User: The target is the bacterial peptidoglycan-associated lipoprotein Pal: MKGEELPQKKIPQKVKFVRPEELGEIEKNIFQTIYFDFDKYNLKPNAQKVLDRIGEYLLKNPEKLIIIEGHCDERGTKEYNLVLGEQRALSARKYLVIKGVSPKRIFTVSYGEEKPADPRHCEEAWAKNRRCEFLISKNE
The starting minibinder is: MISEEDKKALRAILRDARPNQLKVAASFALDLMEDDEDDEYSRARLRRAARVGRSILKRIGKGMPAADKVLDRLLER

Backbone model:
Amino acid sequence: MKGEELPQKKIPQKVKFVRPEELGEIEKNIFQTIYFDFDKYNLKPNAQKVLDRIGEYLLKNPEKLIIIEGHCDERGTKEYNLVLGEQRALSARKYLVIKGVSPKRIFTVSYGEEKPADPRHCEEAWAKNRRCEFLISKNE
Amino acid sequence: MISEEDKKALRAILRDARPNQLKVAASFALDLMEDDEDDEYSRARLRRAARVGRSILKRIGKGMPAADKVLDRLLER
């Protein structure tokens, strides 16, 4: 049973979103996870390089939609980390819009600290958790 | 109603506040305000940013009257 959550921006209900690797090796290599420093949401040079390739893909495939999932490590309150995760996803979205992708094709969601990539309580794990991941629409 | 004065106050927080987490909340609120949407989704996200900002201000124990006024307005929406 789900507790009360922030309302989500409406993602098209009839569209299936999948992990990039479900579409193929090309998409897996393009839609790489991007990472952030503690309490930061700025896009580092490597993240910008990944988003450049994602932007090119989305411009070449105008029917595709994307969800950007924002994540944090466990430090801080859960509510703060929901906001930070949102800001990370918005930073990536703004970058893609500047590259020419329509904002109507880019959705964001934040999981805060609640879906860690690595649940250990150490810096190595936290660095893996400070990230954005991507879901891409699959044709129906 | 979000005003230009509210945006100006948030930009001052972004520029001047010492706790990085307060800057994160202010930056998020500003981004939502620039989106120029006034629906329940946008208002709920602004309220969360405001609650986070108020929690941080309470934790540091300092008054920031301009920030408190913006937070009051955001939480009333």

Expert: Every structure and outcome here is computed, not measured in an assay.

User: Does S27H/D31Y make this a better binder?

Expert: No, it is predicted to be a worse one. In the binder's second helix, S27 hydrogen-bonds to target Y41 and Q87, while D31 hydrogen-bonds to target Q87 and forms a salt bridge with K94. The mutant has no reliable placement on Pal. Bulky rings may fit poorly where short polar side chains sat, but neither mutation can be blamed alone.

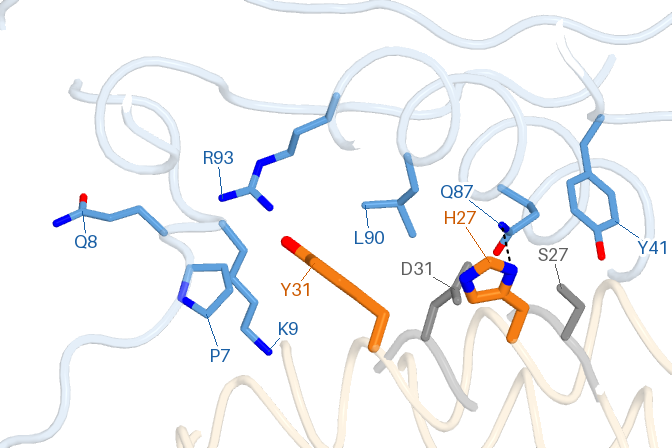
S27H/D31Y near target Y41, Q87 and L90, with old side chains gray, new ones orange and target residues blue. Dashes in these pictures mark polar contacts in a single prediction; the text counts only contacts that most of the models share.

User: Consider Y41A on the starting binder. Does it raise, lower or preserve binding?

Expert: It lowers predicted binding. Binder Y41, in the third helix, lies against the target loop at P7, Q8 and K9. With alanine, the binding mode becomes uncertain, probably because a methyl group cannot cover that loop as an aromatic ring does.

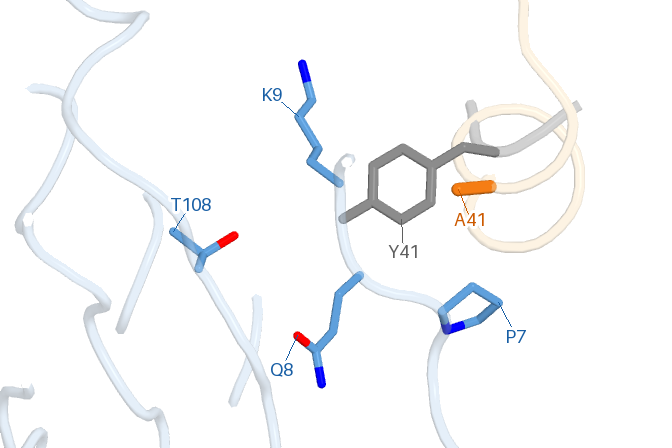
Binder Y41A beside target P7, Q8, K9 and T108.

User: Estimate whether F28L/A44E/V70A improves, impairs or maintains binding.

Expert: It likely maintains binding, going by the prediction, so the start remains the running best. Binder F28, in the second helix, rests on target V83, E86, Q87 and L90, and leucine keeps all but L90. Binder A44 touches target P7, whereas E44 finds no lasting partner, and position 70 stays off the interface. Binder R45 gains a hydrogen bond to target T108, while losses include the salt bridge from binder R48 to target E79. The ring at position 28 appears dispensable.

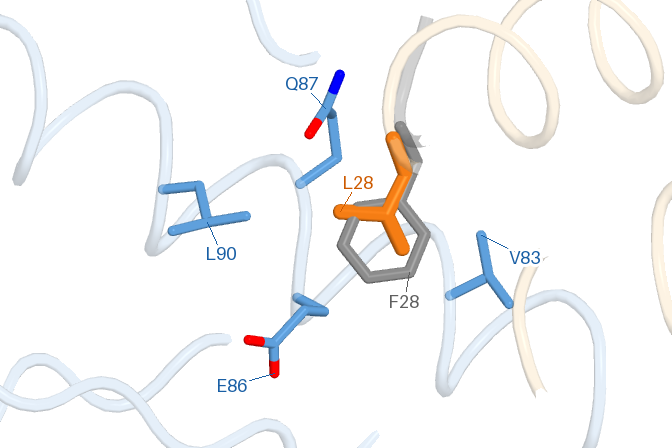
F28L against target V83, E86, Q87 and L90.

User: In short, what is the expected effect of R51D?

Expert: It is expected to diminish binding. R51, in the binder's third helix, forms a salt bridge with target E79, and the mutant cannot be positioned with confidence. Aspartate would put a negative charge near that glutamate, plausibly turning attraction into repulsion.

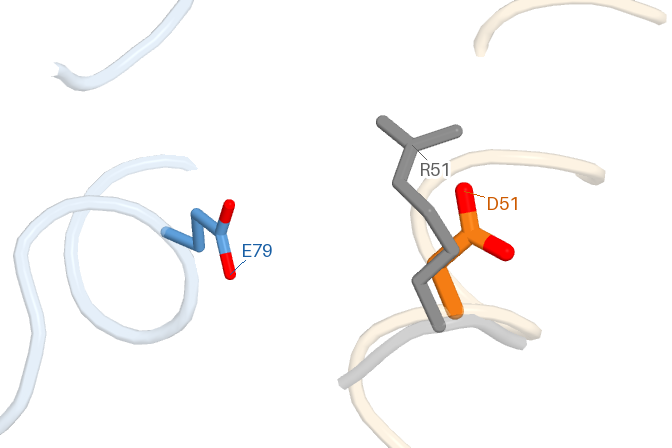
R51D opposite target E79.

User: Is V52I likely to hurt the interaction?

Expert: Yes, the prediction is that it hurts. Binder V52, in the third helix, nestles against target E79 and Y80, while the isoleucine version yields no convincing complex. Isoleucine is only a methylene larger, which suggests there is little spare room here.

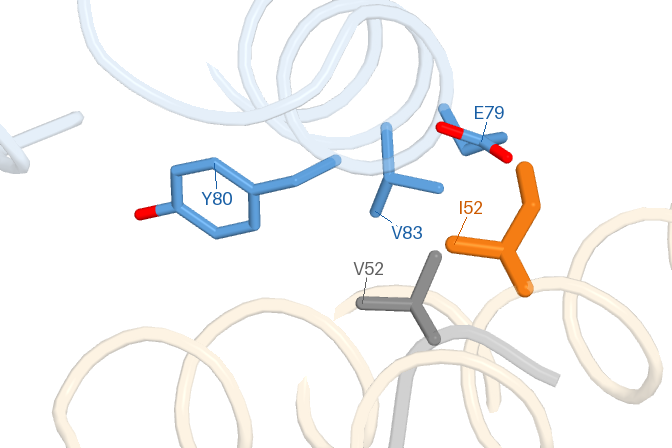
V52I beside target E79, Y80 and V83.

User: Does binding survive D31T/R48M intact?

Expert: Yes, predicted binding is about the same, and the mutations are not carried forward. Binder T31 only grazes target Q87 and L90, giving up aspartate's hydrogen bond and salt bridge. Binder M48 still lies against target L6 and E79 but loses arginine's charge pairing with E79 and its contact with L82 and V83. New packing, of binder F28 on target L6 and binder R45 on target P7, may compensate.

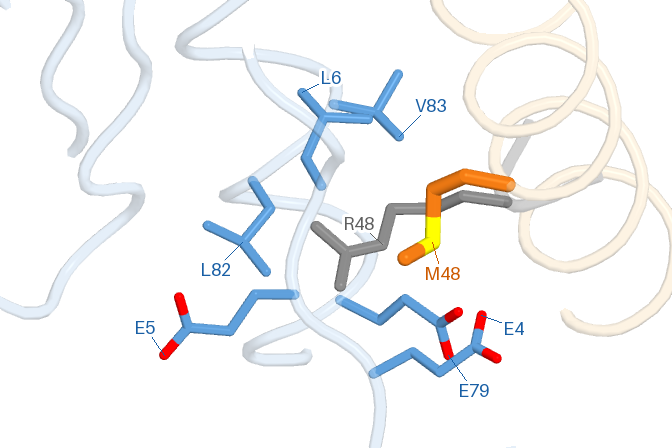
R48M among target L6, E79, L82 and V83.

User: Does Y41R make the starting design a better binder?

Expert: No, a worse one in the prediction. Binder Y41 covers target P7, Q8 and K9, and with arginine there is no trustworthy bound arrangement. Since alanine also fares worse, the loop seems to favor the ring. A positive charge near target K9 and K10 may add a penalty.

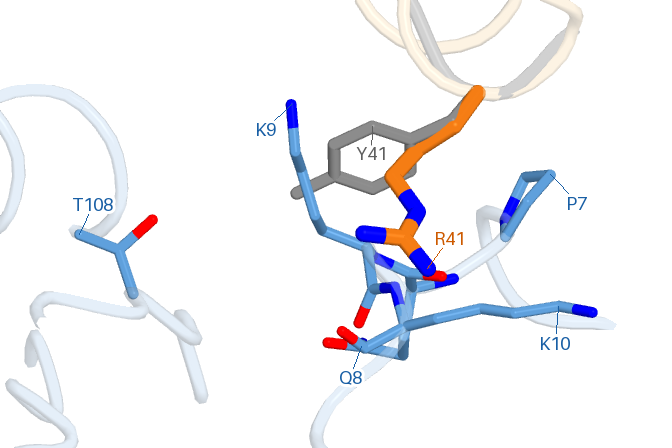
Binder Y41R laid onto the earlier design's pose, near target P7, Q8, K9 and K10.

User: Consider F28T. Does it raise, lower or preserve binding?

Expert: It raises predicted binding and becomes the running best. Binder T28 keeps phenylalanine's contacts with target V83, E86 and Q87, lets go of L90 and adds a hydrogen bond to Q87. Binder L32 now meets target L90, and binder V24 and E40 reach target V83 and P7 respectively, though binder R48 loses its salt bridge. A small side chain with a hydroxyl plausibly suits this partly polar helix face.

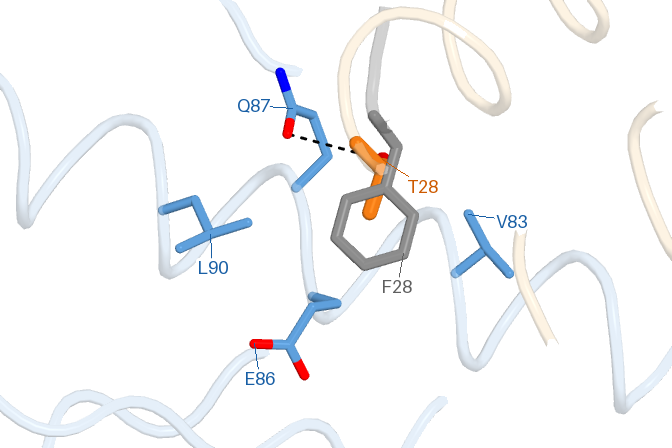
F28T facing target V83, E86, Q87 and L90.

User: Estimate whether adding R45K/G53A improves, impairs or maintains binding.

Expert: It is predicted to improve binding, and both mutations are kept. In the binder's third helix, K45 retains arginine's salt bridge with target E86 and hydrogen bond to T108, and adds contact with target L6 and a hydrogen bond to the T108 backbone. Binder position 53 has no regular target partner either way, though alanine generally stabilizes a helix better than glycine. Either mutation could contribute. The gain comes despite binder T28 losing its hydrogen bond to target Q87.

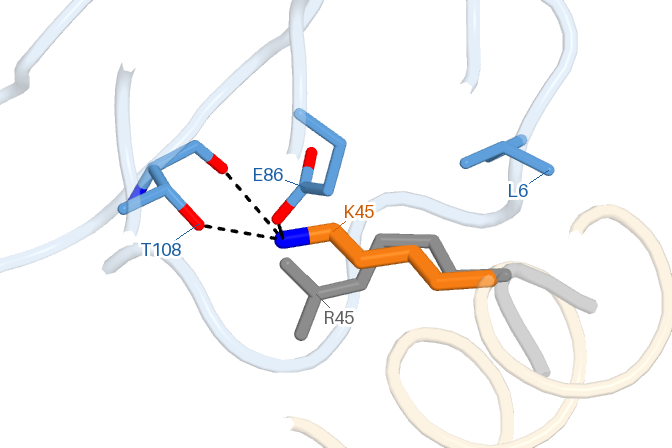
R45K with target L6, E86 and T108.

User: Does binding survive V24A/T28R intact?

Expert: No, predicted binding weakens greatly. Binder V24 sits against target Y41, Y80 and L84, and binder T28 against target V83, E86 and Q87. The mutant has no dependable position on Pal. Alanine may leave a gap and arginine may crowd the target helix, but their effects are not separated here.

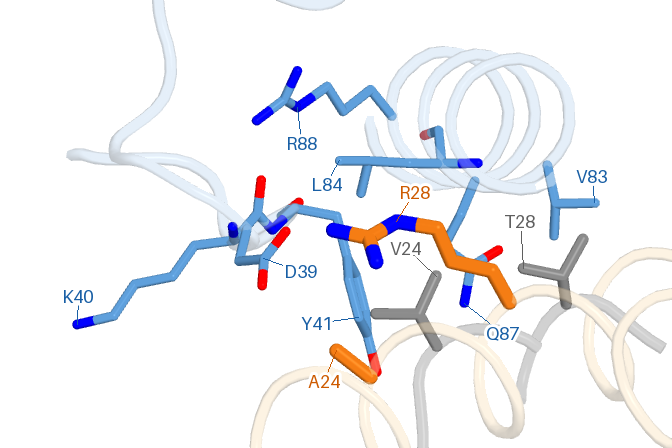
V24A/T28R laid onto the earlier design's pose, near target Y41, V83, L84 and Q87.

User: Briefly, what is the expected effect of P19N?

Expert: It is expected to enhance binding, and it joins the running best. Position 19 lies in the binder loop before the second helix, where neither residue holds a target contact. Binder A44 regains target P7, while binder E37, Y41 and K45 each lose some packing. These contacts do not explain the gain.

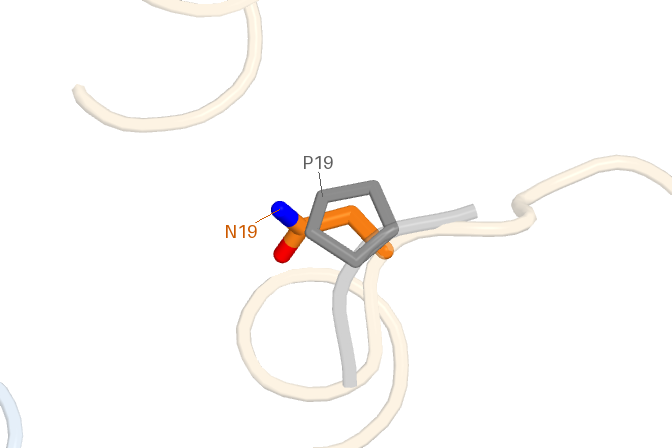
P19N in a binder loop, with no target residue close enough to draw.

User: Is A25S/E40L likely to hurt the interaction?

Expert: Yes, it is predicted to hurt badly. Binder A25, in the second helix, just brushes target V83, and binder E40, in the third, leans on target P7. No credible complex emerges for the mutant. Serine might weaken the helix, or leucine might remove a useful charge near the target's lysine-rich loop, but the cause is unresolved.

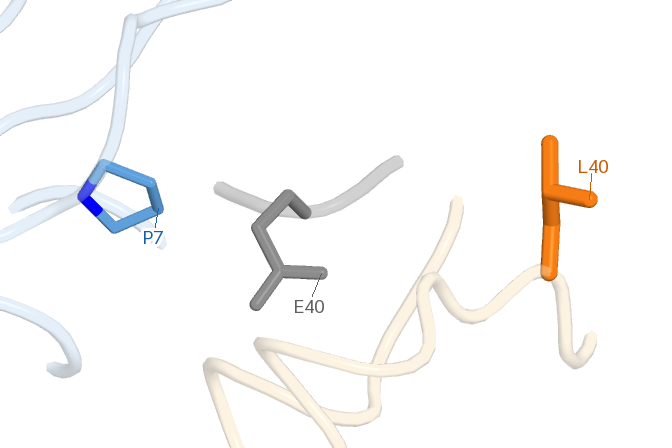
E40L laid onto the earlier design's pose, beside target P7.

User: Does V24T/S27Q/D35L make the running best a better binder?

Expert: Yes, it is predicted to, and all three second-helix mutations are carried forward. Binder T24 keeps valine's packing with target Y41 and Y80, loses L84 and adds a hydrogen bond to Y80. Binder Q27 only skims target Y41 and Q87, where serine made hydrogen bonds. Binder L35 lies against target R93 in place of aspartate's salt bridge, and binder E37 takes over that charge pairing. Engaging R93 through both packing and charge may help, though no mutation is isolated. The salt bridge from binder R51 to target E79 disappears, so it seems inessential.

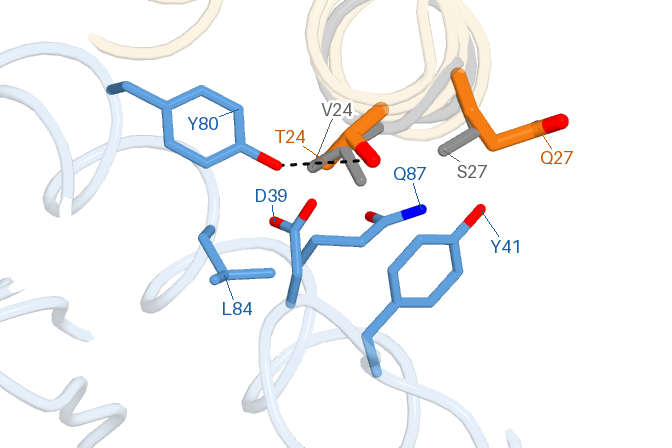
V24T/S27Q near target D39, Y41, Y80, L84 and Q87.

User: Consider T28K. Does it raise, lower or preserve binding?

Expert: It sharply lowers predicted binding. Binder T28 fits against target V83 and Q87, and lysine leaves the binder without a clear placement. Together with the mutant containing T28R, this suggests that a long, positively charged side chain is hard to bury here.

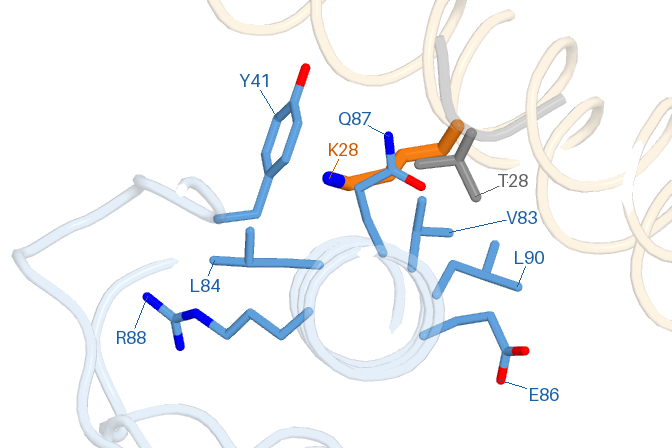
T28K laid onto the earlier design's pose, among target V83, E86, Q87 and L90.

User: Estimate whether L35R/D39E/E40N improves, impairs or maintains binding.

Expert: It likely impairs binding, according to the prediction. Binder R35 replaces leucine's packing with a positive charge close to target R93. Binder D39 grazes target K10, whereas E39 rests on K9, and binder position 40 trades a faint touch of target P7 for one of K9. The binder shifts, and although its T28 regains a hydrogen bond to target Q87, its E37 loses the salt bridges to target K10 and R93. Repulsion at R93 is a plausible cause, but the other mutations may contribute.

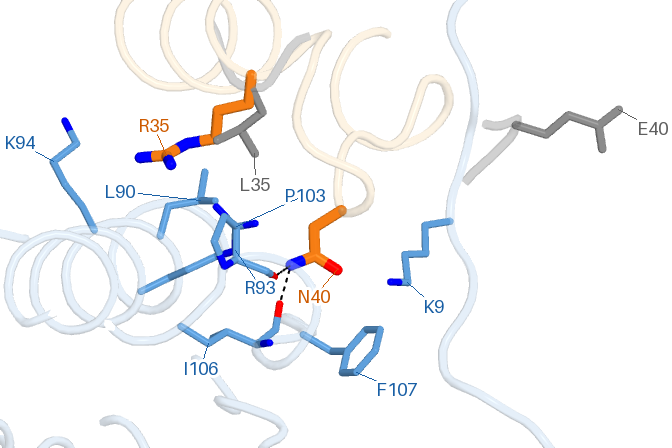
L35R/E40N near target K9, L90, R93 and K94, with the old binder laid onto the new pose.

User: Does binding survive L14I/G63S intact?

Expert: Yes, and it is predicted to improve, making this the running best. Binder position 14 is in the first helix and 63 is in a loop, and neither consistently touches Pal before or after. Binder Y41 gains contact with target L6. A subtle adjustment of the fold is possible, but the contacts give no direct explanation.

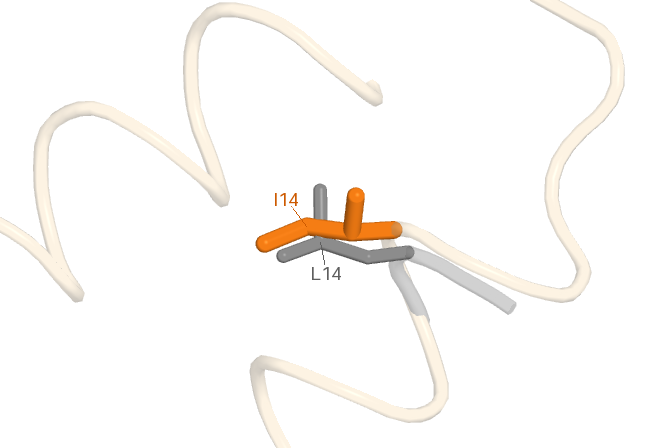
L14I in the binder, with no target residue near enough to show.

User: What is the expected effect of T28V?

Expert: It is expected to diminish binding. Valine touches target V83 and Q87 just as binder T28 does, so the contacts do not account for the drop. The side chains are similar in shape, which points to a preference for the hydroxyl, although T28 makes no steady hydrogen bond to Pal in the running best.

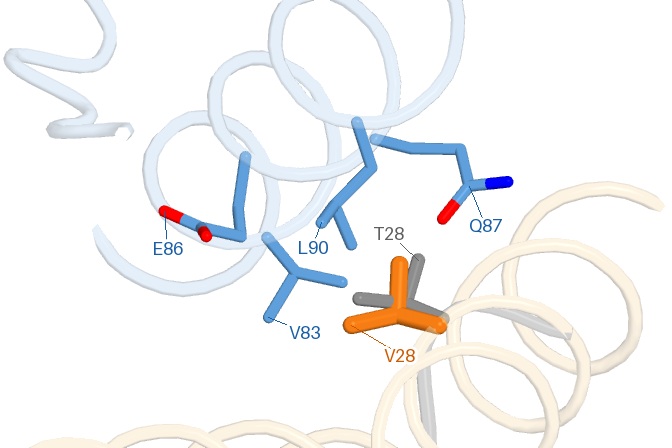
T28V against target V83, E86, Q87 and L90.

User: With L14I/G63S now in place, is T28K likely to hurt the interaction?

Expert: Yes, the predicted loss is again large. Binder T28 still sits on target V83 and Q87, and the lysine mutant again lacks a reliable bound position. The same outcome in both backgrounds strengthens the inference that this site disfavors a long cationic side chain.

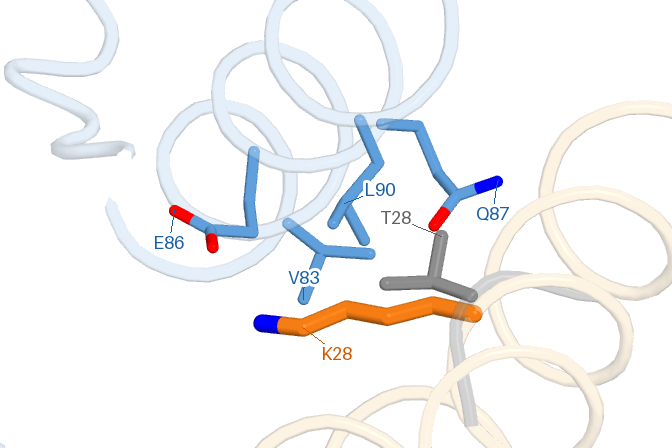
T28K beside target V83, E86, Q87 and L90.

User: Does K8R make the running best a better binder?

Expert: No, it is predicted to be about the same, and it is not kept. Binder position 8, in the first helix, stays positive and has no lasting target contact with either residue. Binder R51 recovers its salt bridge to target E79, while binder Y41 loses contact with target P7.

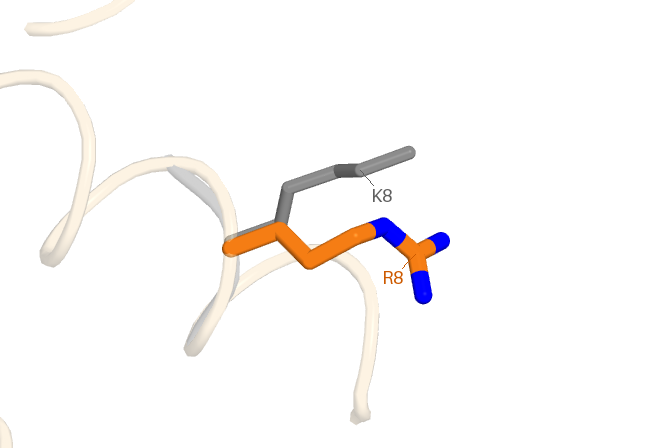
K8R in the binder, with no target residue close enough to draw.

User: Which design is best overall, and what does Pal want from a binder?

Expert: The best carries L14I/P19N/V24T/S27Q/F28T/D35L/R45K/G53A/G63S. It has a confidently modelled interface and is predicted to bind far better than the start: MISEEDKKALRAIIRDARNNQLKTAAQTALDLMELDEDDEYSRAKLRRAARVARSILKRIGKSMPAADKVLDRLLER

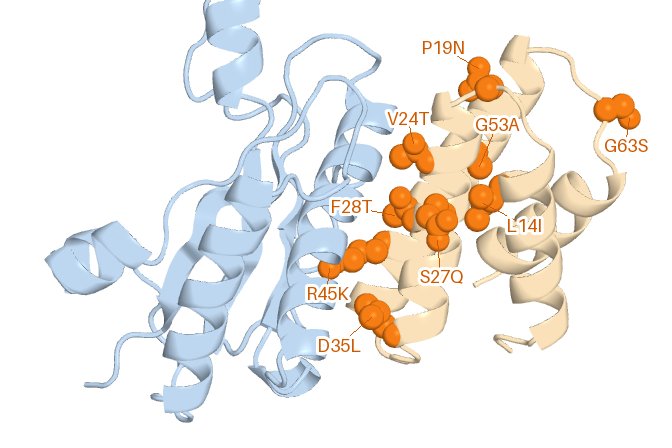
The whole final complex, with the target pale blue, the binder pale orange and side chains that differ from the start as orange spheres.

The predictions favor an interface carried by the binder's second and third helices. On the second, they favor compact side chains at 24 and 28, with T24 against target Y41 and Y80, and threonine in particular at 28, against target V83 and Q87. Binder L32 and L35 supply nonpolar contact with target L90 and R93. Acidic residues complement the nearby positive charges, with binder D31 pairing with target K94 and the binder's loop residue E37 with target K10 and R93.

On the third helix, they favor an aromatic residue at binder position 41 against target L6, P7 and K10, a positive side chain at 45 reaching target E86 and T108, and valine at 52 against target E79, Y80 and V83. Binder positions 31 and 48 tolerate some change, and mutations away from the interface, such as P19N, can help.

As single changes to the binder, the predictions disfavor valine and especially lysine at 28, alanine or arginine at 41, aspartate at 51 and isoleucine at 52. Less certainly, because these come in combinations, they also argue against bulky rings at 27 and 31, arginine at 28, the A25S/E40L pair and a positive charge facing target R93.